Scientist: The target is a Serratia protein containing a PapG chaperone-binding domain, and this may be just one domain of it: MPGGAQCVAPEVSQNICDIRKRLIELNHGRLRAEEINGNAATAQLTVVCTMPFTVPVMSADRSGDLYFNGGKQFRSELKINGVDIGTGLVVKTNSAGTPLTLTSTLAGYDGSVGEFQGSKIIIVSLP

The starting binder is a nanobody, numbered sequentially rather than by an antibody scheme: DVQLQASGGGSVQAGGSLRLSCVASQNIPDPVSMGWYRQVPGSQRERVALIFLDKINYAGSVEGRFTISRDNAKNSIYLQMNNLKPEDSAVYYCRAGSDNEYWGQGTQVTVSS

In silico complex, binder last:
């Protein structure tokens, strides 16, 4: 007996997926100028689905770079498990979740002084 | 080990109301999803109402008529079903997803025209 063989309407997704935490902070702390380029901060990013599923995870703007101070040089290069978040990666997961390593690596230091911060949106998209 | 106990099913005429309850045998800290699925014979289980990462999600066919709620002090979730229709007749299962997946036994809901 074929289960789900009624093809009158599209198969409705029974699965819901998202990132477990709404906010993930990456703090580089207090740095001297010579410590900036190459400095990395990491955090856990856990992807969950209500049932086993495979989903893409990427930045909403499709960029892996977060520029500081309105410039085009000093930036954070953001990666998940070593993959640029602008490109993104496909994740197999379930309700227990799959932890990924989010890494921010500073680059292009421009000699500016003071506090810098930024934010970027990461999404879980159904294909 | 967590066990889920579902109750509150029964027979009701169309337009009536029922309230389903699901009690967990112990607290489930930081659950990913908790809620209700239903199944008619010969079909796959379908999502009815879930609390997923503290957001409420309803199937379109029940939105506005059903309300899911949670009482953390009693380790319980509820499904208030108003304006019931014959097509709501099914076995209703509660589910909790965390490190593990837990299902309750079903409770039958039968809506007569």
């Amino acid at each position: 007996m074929p289960g789900g063989a009624q093809c009158v309407a599209p198969e409705v997704s029974q699965n819901i997926c998202d990132i477990r935490k709404r906010l993930i902070e990456l703090n580089h702390g207090r740095l001297r100028a010579e410590e900036i380029n190459g400095n990395a901060a990491t955090a856990q990013l856990t992807v969950v689905c209500t049932m086993p599923f495979t989903v893409p995870v990427m930045s909403a703007d499709r960029s892996g770079d977060l520029y500081f101070n309105g410039g085009k040089q000093f930036r954070s290069e953001l990666k998940i498990n070593g993959v640029d978040i602008g490109t993104g990666l496909v994740v197999k997961t379930n309700s227990a979740g799959t932890p990924l390593t989010l890494t921010s690596t500073l680059a292009g230091y421009d000699g500016s002084v003071g506090e810098f911060q930024g934010s970027k949106i990461i999404i879980v998209s159904l294909p | 080990d967590v066990q889920l106990q579902a109750s509150g099913g029964g027979s009701v005429q169309a337009g009536g109301s029922l309230r389903l309850s699901c009690v967990a045998s112990q607290n489930i800290p930081d659950p990913v999803s908790m809620g209700w699925y239903r199944q008619v014979p010969g079909s796959q289980r379908e999502r009815v109402a879930l609390i997923f990462l503290d957001k409420i999600n309803y199937a379109g066919s029940v939105e506005g008529r059903f309300t899911i709620s949670r009482d953390n002090a009693k380790n319980s979730i509820y499904l208030q079903m108003n304006n019931l229709k014959p097509e709501d007749s099914a076995v209703y299962y509660c589910r909790a997803g965390s490190d593990n997946e837990y299902w309750g036994q079903g409770t039958q809901v039968t809506v007569s025209s």

Where is the site?

Colleague: It spans the target's strand residues C17 to I19, V48 and C49, with loop residues including Q14, I16, R20, T50, M51, S95 and A96. Every structure and outcome here is computed, not measured. Each trial is compared with the template, the best design so far, and only improvements carry forward.

Scientist: True or false: V32P with L50F would boost the binder's predicted affinity.

Colleague: False; it falls sharply. V32 in CDR1 rests against the target's V48, while L50 in CDR2 grazes target I16 and T50. The variant has no reliable pose. Proline may distort the loop or phenylalanine may crowd the interface, but the two can't be separated.

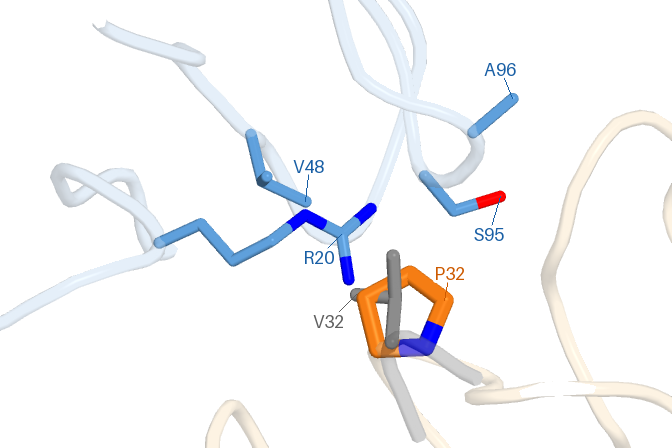
V32P near target R20, V48, S95 and A96, with the old side chain gray, the new one orange and target residues blue. Only one of the repeated predictions is pictured each time, with dashes for its possible hydrogen bonds; some don't hold up in repeat predictions, and the text doesn't count them.

Scientist: What is the predicted binding consequence of V32Y with F52I?

Colleague: Decline, a large one, with no dependable pose. The binder's F52, in CDR2, lies across target I16, C17, D18, V48 and T50. Isoleucine may cover that surface poorly, though the tyrosine could also be responsible.

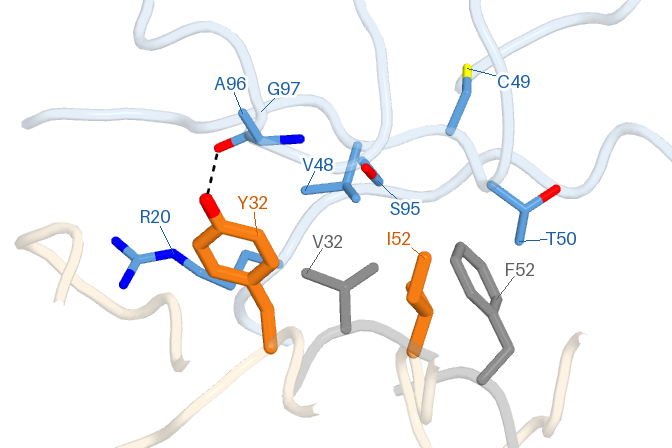
F52I and V32Y among target R20, V48, C49, T50, S95 and A96.

Scientist: Would N57E make predicted binding worse or better?

Colleague: Worse. N57 in CDR2 sits against the target's I16, and the variant can't be placed with confidence. A charge may be unwelcome beside that hydrophobic side chain.

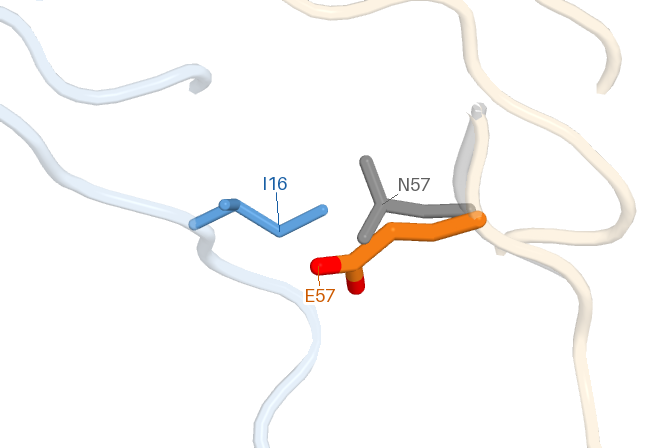
N57E beside target I16, laid onto the earlier design's pose.

Scientist: True or false: S98G would raise computed affinity.

Colleague: True, it goes up, and this becomes the template. Serine and glycine at this CDR3 position both hydrogen-bond through their backbone to target S95 and to the backbone of target A96. Unchanged contacts don't explain the gain, but glycine may let the loop settle more comfortably.

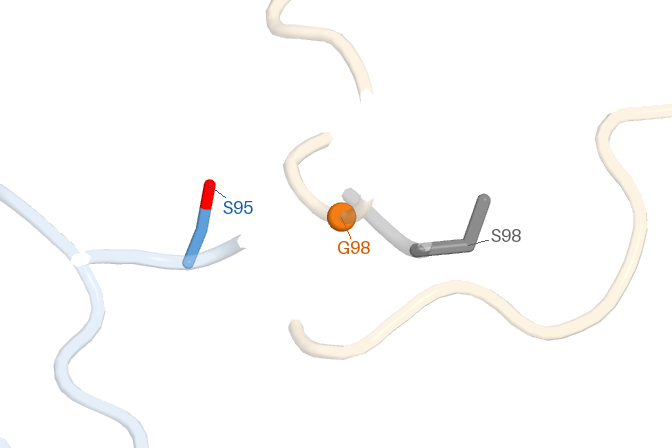
S98G beside target S95.

Scientist: A verdict on the predicted effect of D30E with G98D?

Colleague: Decline, and steep. D30 in CDR1 forms a salt bridge with the target's R20. Glutamate keeps the charge but reaches farther, while aspartate adds bulk and charge at the CDR3 backbone contact. No credible pose emerges, and either substitution could be responsible.

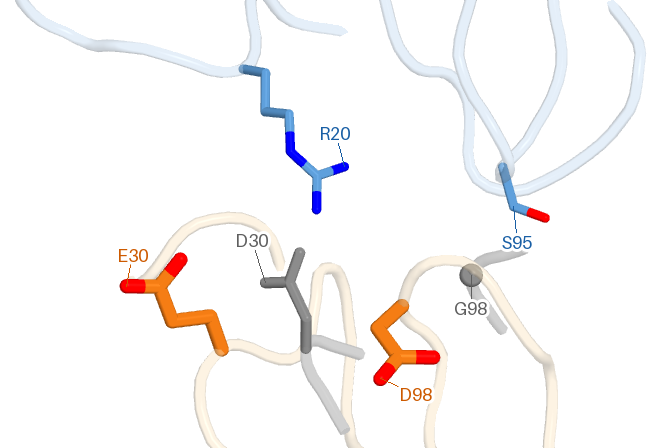
G98D and D30E with target R20 and S95.

Scientist: Is G98L expected to bind worse or better?

Colleague: Much worse, with no trustworthy pose. Glycine's hydrogen bonds to target S95 and A96 need a close backbone approach, which leucine may obstruct.

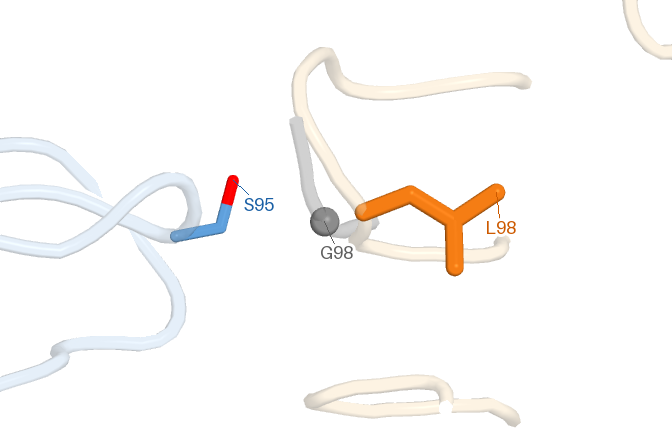
G98L beside target S95.

Scientist: True or false: G98E would strengthen predicted binding.

Colleague: False; it weakens greatly. Glutamate only brushes target S95 and A96, and both hydrogen bonds disappear. That suggests a larger side chain keeps the loop from seating.

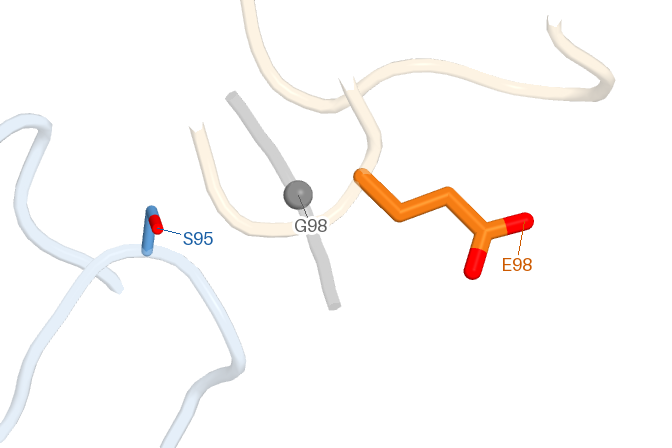
G98E beside target S95.

Scientist: How would you sum up the prediction for F52W?

Colleague: A large decline, without a convincing pose. Tryptophan is still aromatic, but its double ring may not fit where phenylalanine nestles between target I16, V48 and T50.

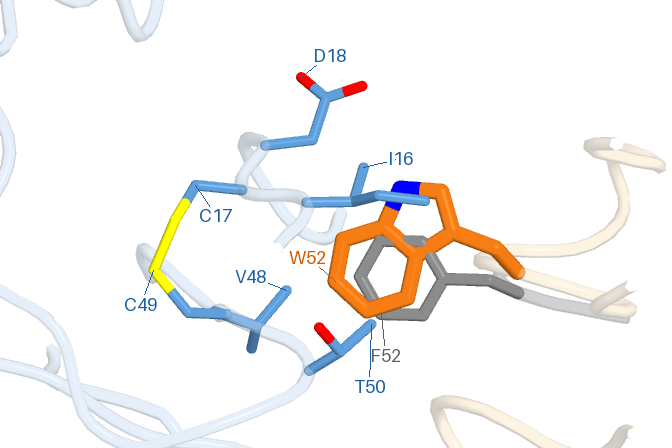
F52W against target I16, C17, D18, V48, C49 and T50.

Scientist: Would G98H hurt or help modelled binding?

Colleague: It hurts badly, leaving the pose uncertain. A ring fares like leucine and glutamate, so size looks like the shared problem next to target S95 and A96.

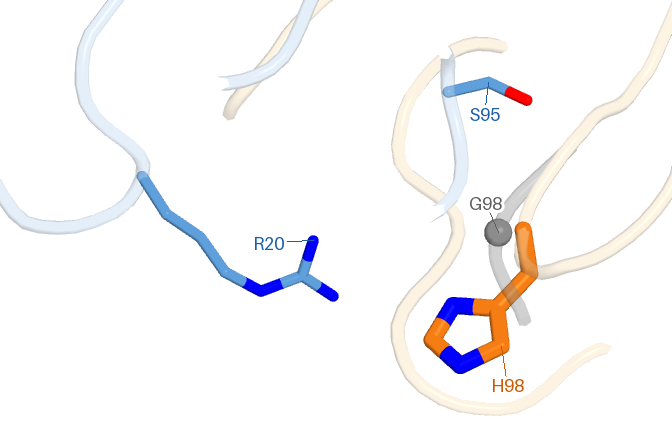
G98H with target R20 and S95.

Scientist: True or false: V32K would increase predicted affinity.

Colleague: True, and it joins the template. Valine touches only target V48. Lysine lies along target R20, V48 and A96 and hydrogen-bonds to A96's backbone. Its long carbon chain and polar tip apparently outweigh the like charge of R20 nearby. Elsewhere, binder Q44 gains contact with target E11, and binder F52 loses target D18.

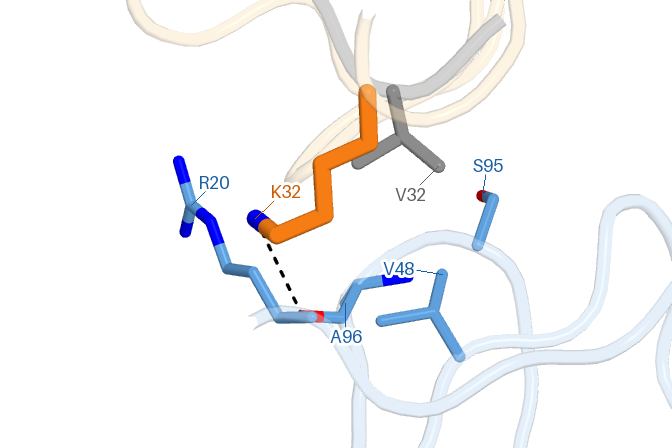
V32K among target R20, V48, S95 and A96.

Scientist: What does the binder's R95Y do to computed binding?

Colleague: Decline. This CDR3 arginine hydrogen-bonds to the backbone of target T50 and leans on target M51. Tyrosine only skims target T50 and S95, and the binder's framework Y37 also loses M51. New contacts, including a hydrogen bond from binder E101 to target S95, apparently don't compensate.

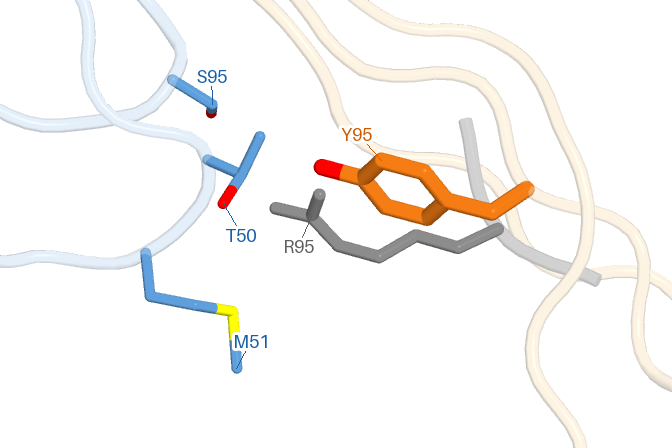
R95Y near target T50, M51 and S95.

Scientist: Is L53N predicted to be worse or better?

Colleague: Far worse, with no reliable placement. L53 in CDR2 fits against target D18, R20 and V48. Even charged residues offer carbon surfaces to pack on, and shorter, polar asparagine probably covers them poorly.

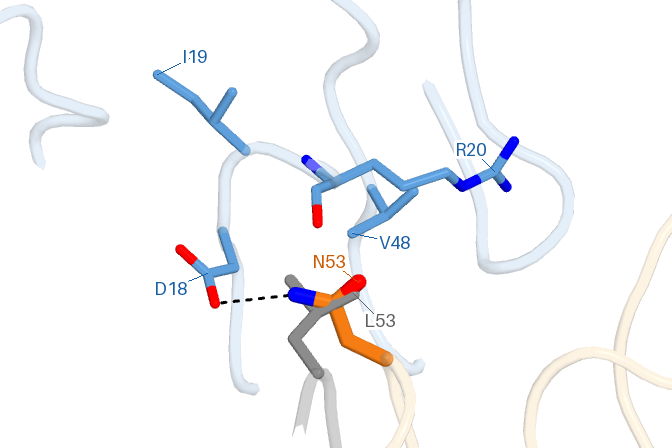
L53N among target D18, I19, R20 and V48.

Scientist: True or false: G98D alone would lift expected affinity.

Colleague: False; it drops steeply, and no clear pose remains to show the hydrogen bonds to target S95 and A96. Even aspartate seems too much here. It could account for the earlier result with D30E, leaving that substitution's own effect unknown.

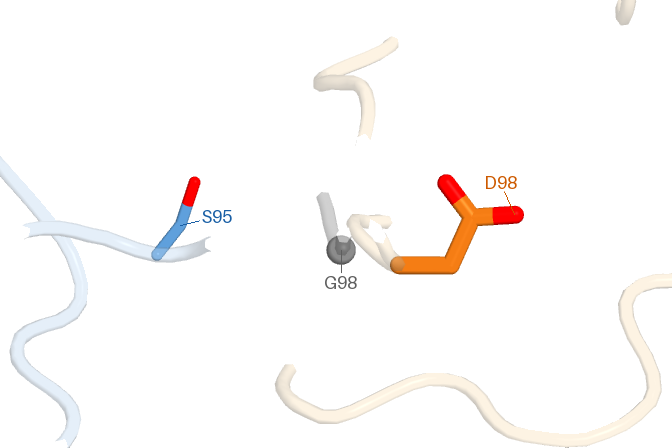
G98D beside target S95.

Scientist: Your prediction for K32V with D99E?

Colleague: Decline. Valine keeps target V48 but gives up lysine's contacts with target R20 and A96. At CDR3 position 99, aspartate and glutamate both make only glancing contact. Losing lysine is the likelier cause, given its earlier gain, though D99E isn't isolated.

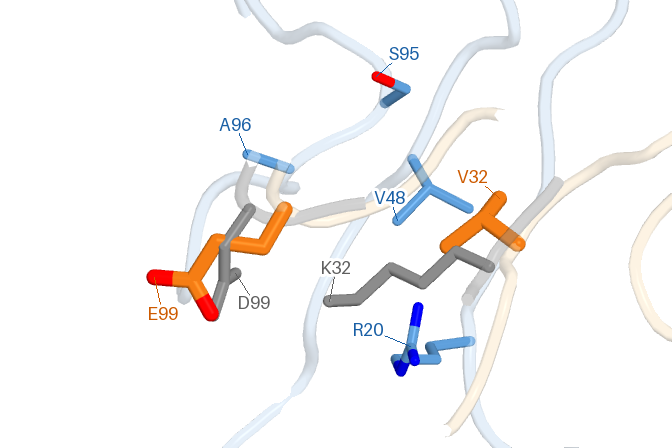
K32V and D99E with target R20, V48, S95 and A96.

Scientist: Would F52G with G98S leave predicted binding worse or better?

Colleague: Much worse, with the pose unresolved. F52G removes the ring covering target I16, C17, V48 and T50, and G98S undoes an earlier gain. Serine still allows a pose in the starting design, so I suspect the missing ring matters more, but this trial can't prove it.

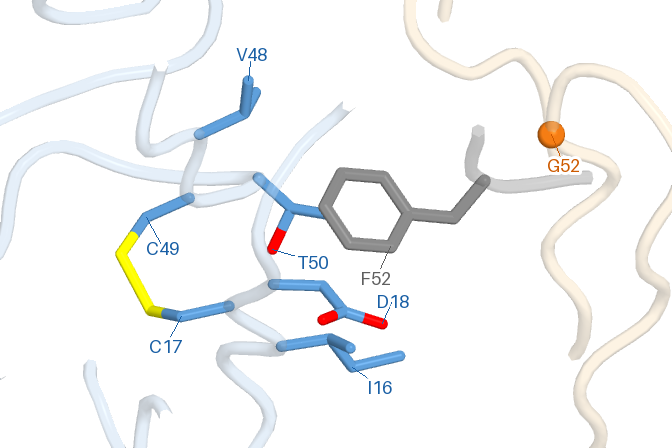
F52G by target I16, C17, D18, V48, C49 and T50, laid onto the earlier design's pose.

Scientist: True or false: D30E with K55D would boost modelled affinity.

Colleague: False; it falls a long way, and no firm pose emerges. K55 in CDR2 forms a salt bridge with target D18, although it also lies near the positive target R22. Aspartate would probably repel D18, while D30E may disturb the bridge to target R20. Neither is tested alone.

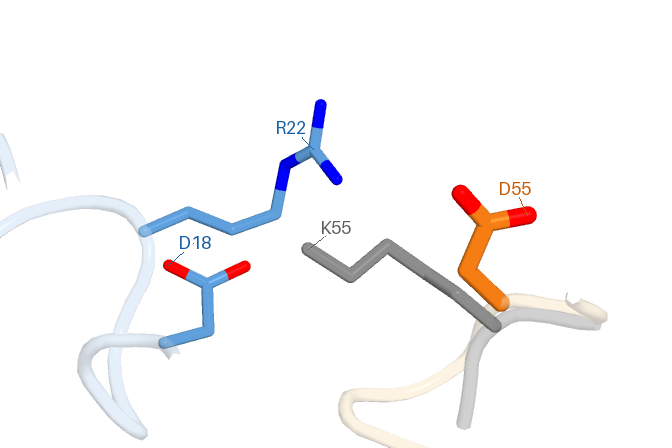
K55D near target D18 and R22, laid onto the earlier design's pose.

Scientist: Describe the predicted consequence of the binder's G97A with D99R.

Colleague: Improvement, and both enter the template. These CDR3 positions flank G98 and only brush target S95 and A96, before and after. Binder K55 no longer lies close to target R22, while binder Q44 and R47 lose packing against target E11 and Q14, respectively. The contacts offer no clear explanation, and neither substitution can take the credit alone.

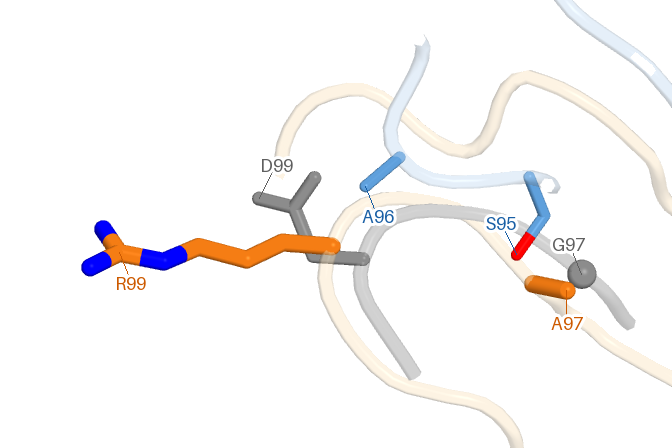
D99R and G97A beside target S95 and A96.

Scientist: Would A97N with G98K worsen or improve expected binding?

Colleague: Worsen it greatly, with no dependable pose. Both enlarge the loop where it meets target S95 and A96. Lysine fits the pattern of crowding at binder position 98, but asparagine may contribute.

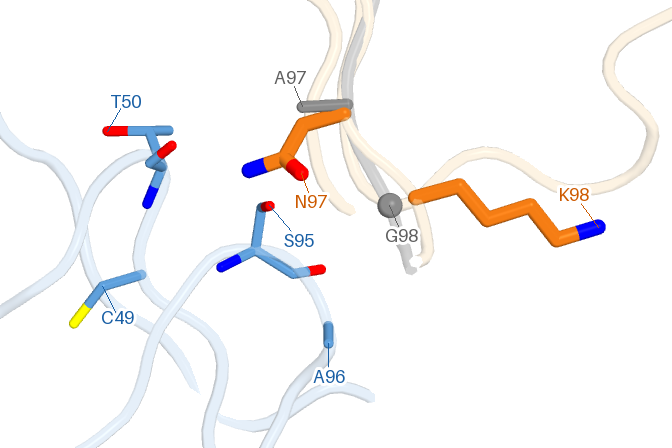
A97N and G98K near target C49, T50, S95 and A96, laid onto the earlier design's pose.

Scientist: True or false: L53I would raise predicted affinity.

Colleague: False; it goes down. Isoleucine meets the same target residues, D18, R20 and V48, and binder F52 regains D18, so the contacts don't explain the loss. Branching closer to the backbone may give a poorer fit.

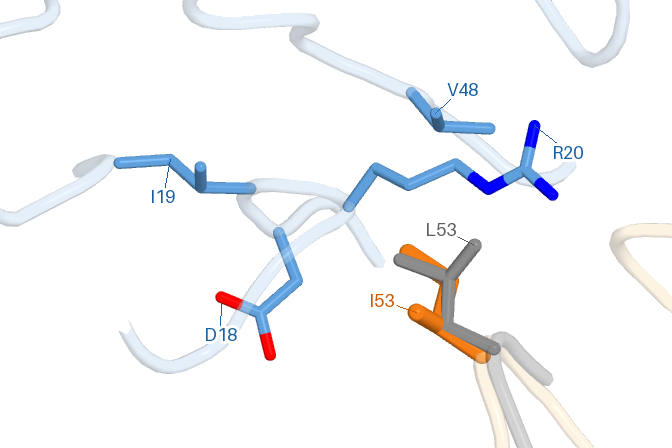
L53I among target D18, I19, R20 and V48.

Scientist: Which design comes out best overall?

Colleague: The one carrying V32K, G97A, S98G and D99R. It has a confidently modelled interface and is predicted to bind far better than the start: DVQLQASGGGSVQAGGSLRLSCVASQNIPDPKSMGWYRQVPGSQRERVALIFLDKINYAGSVEGRFTISRDNAKNSIYLQMNNLKPEDSAVYYCRAAGRNEYWGQGTQVTVSS

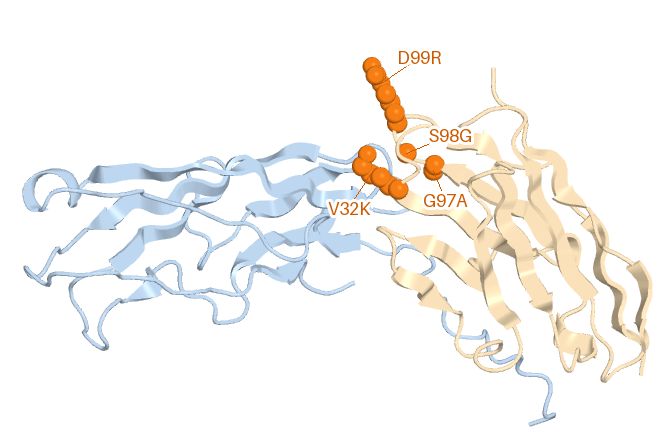
The final complex, with the target pale blue, the binder pale orange and side chains that differ from the start as orange spheres.

Scientist: So what does this target want from a binder?

Colleague: The predictions favor phenylalanine at binder position 52 and leucine at 53, covering the target surface around I16 and V48. They favor lysine at 32 and arginine at 95, long side chains that both pack and hydrogen-bond to the target's backbone. Glycine does best at 98, bringing its own backbone up to target S95 and A96, and binder A97 and R99 help as a pair.

Around these, binder D30 and K55 pair with target R20 and D18, and framework Y37 and W103 cover target M51, though none is tested alone. The predictions argue against anything larger than serine at binder position 98, glutamate at 57, tyrosine at 95, and even similar-looking replacements at 52 and 53.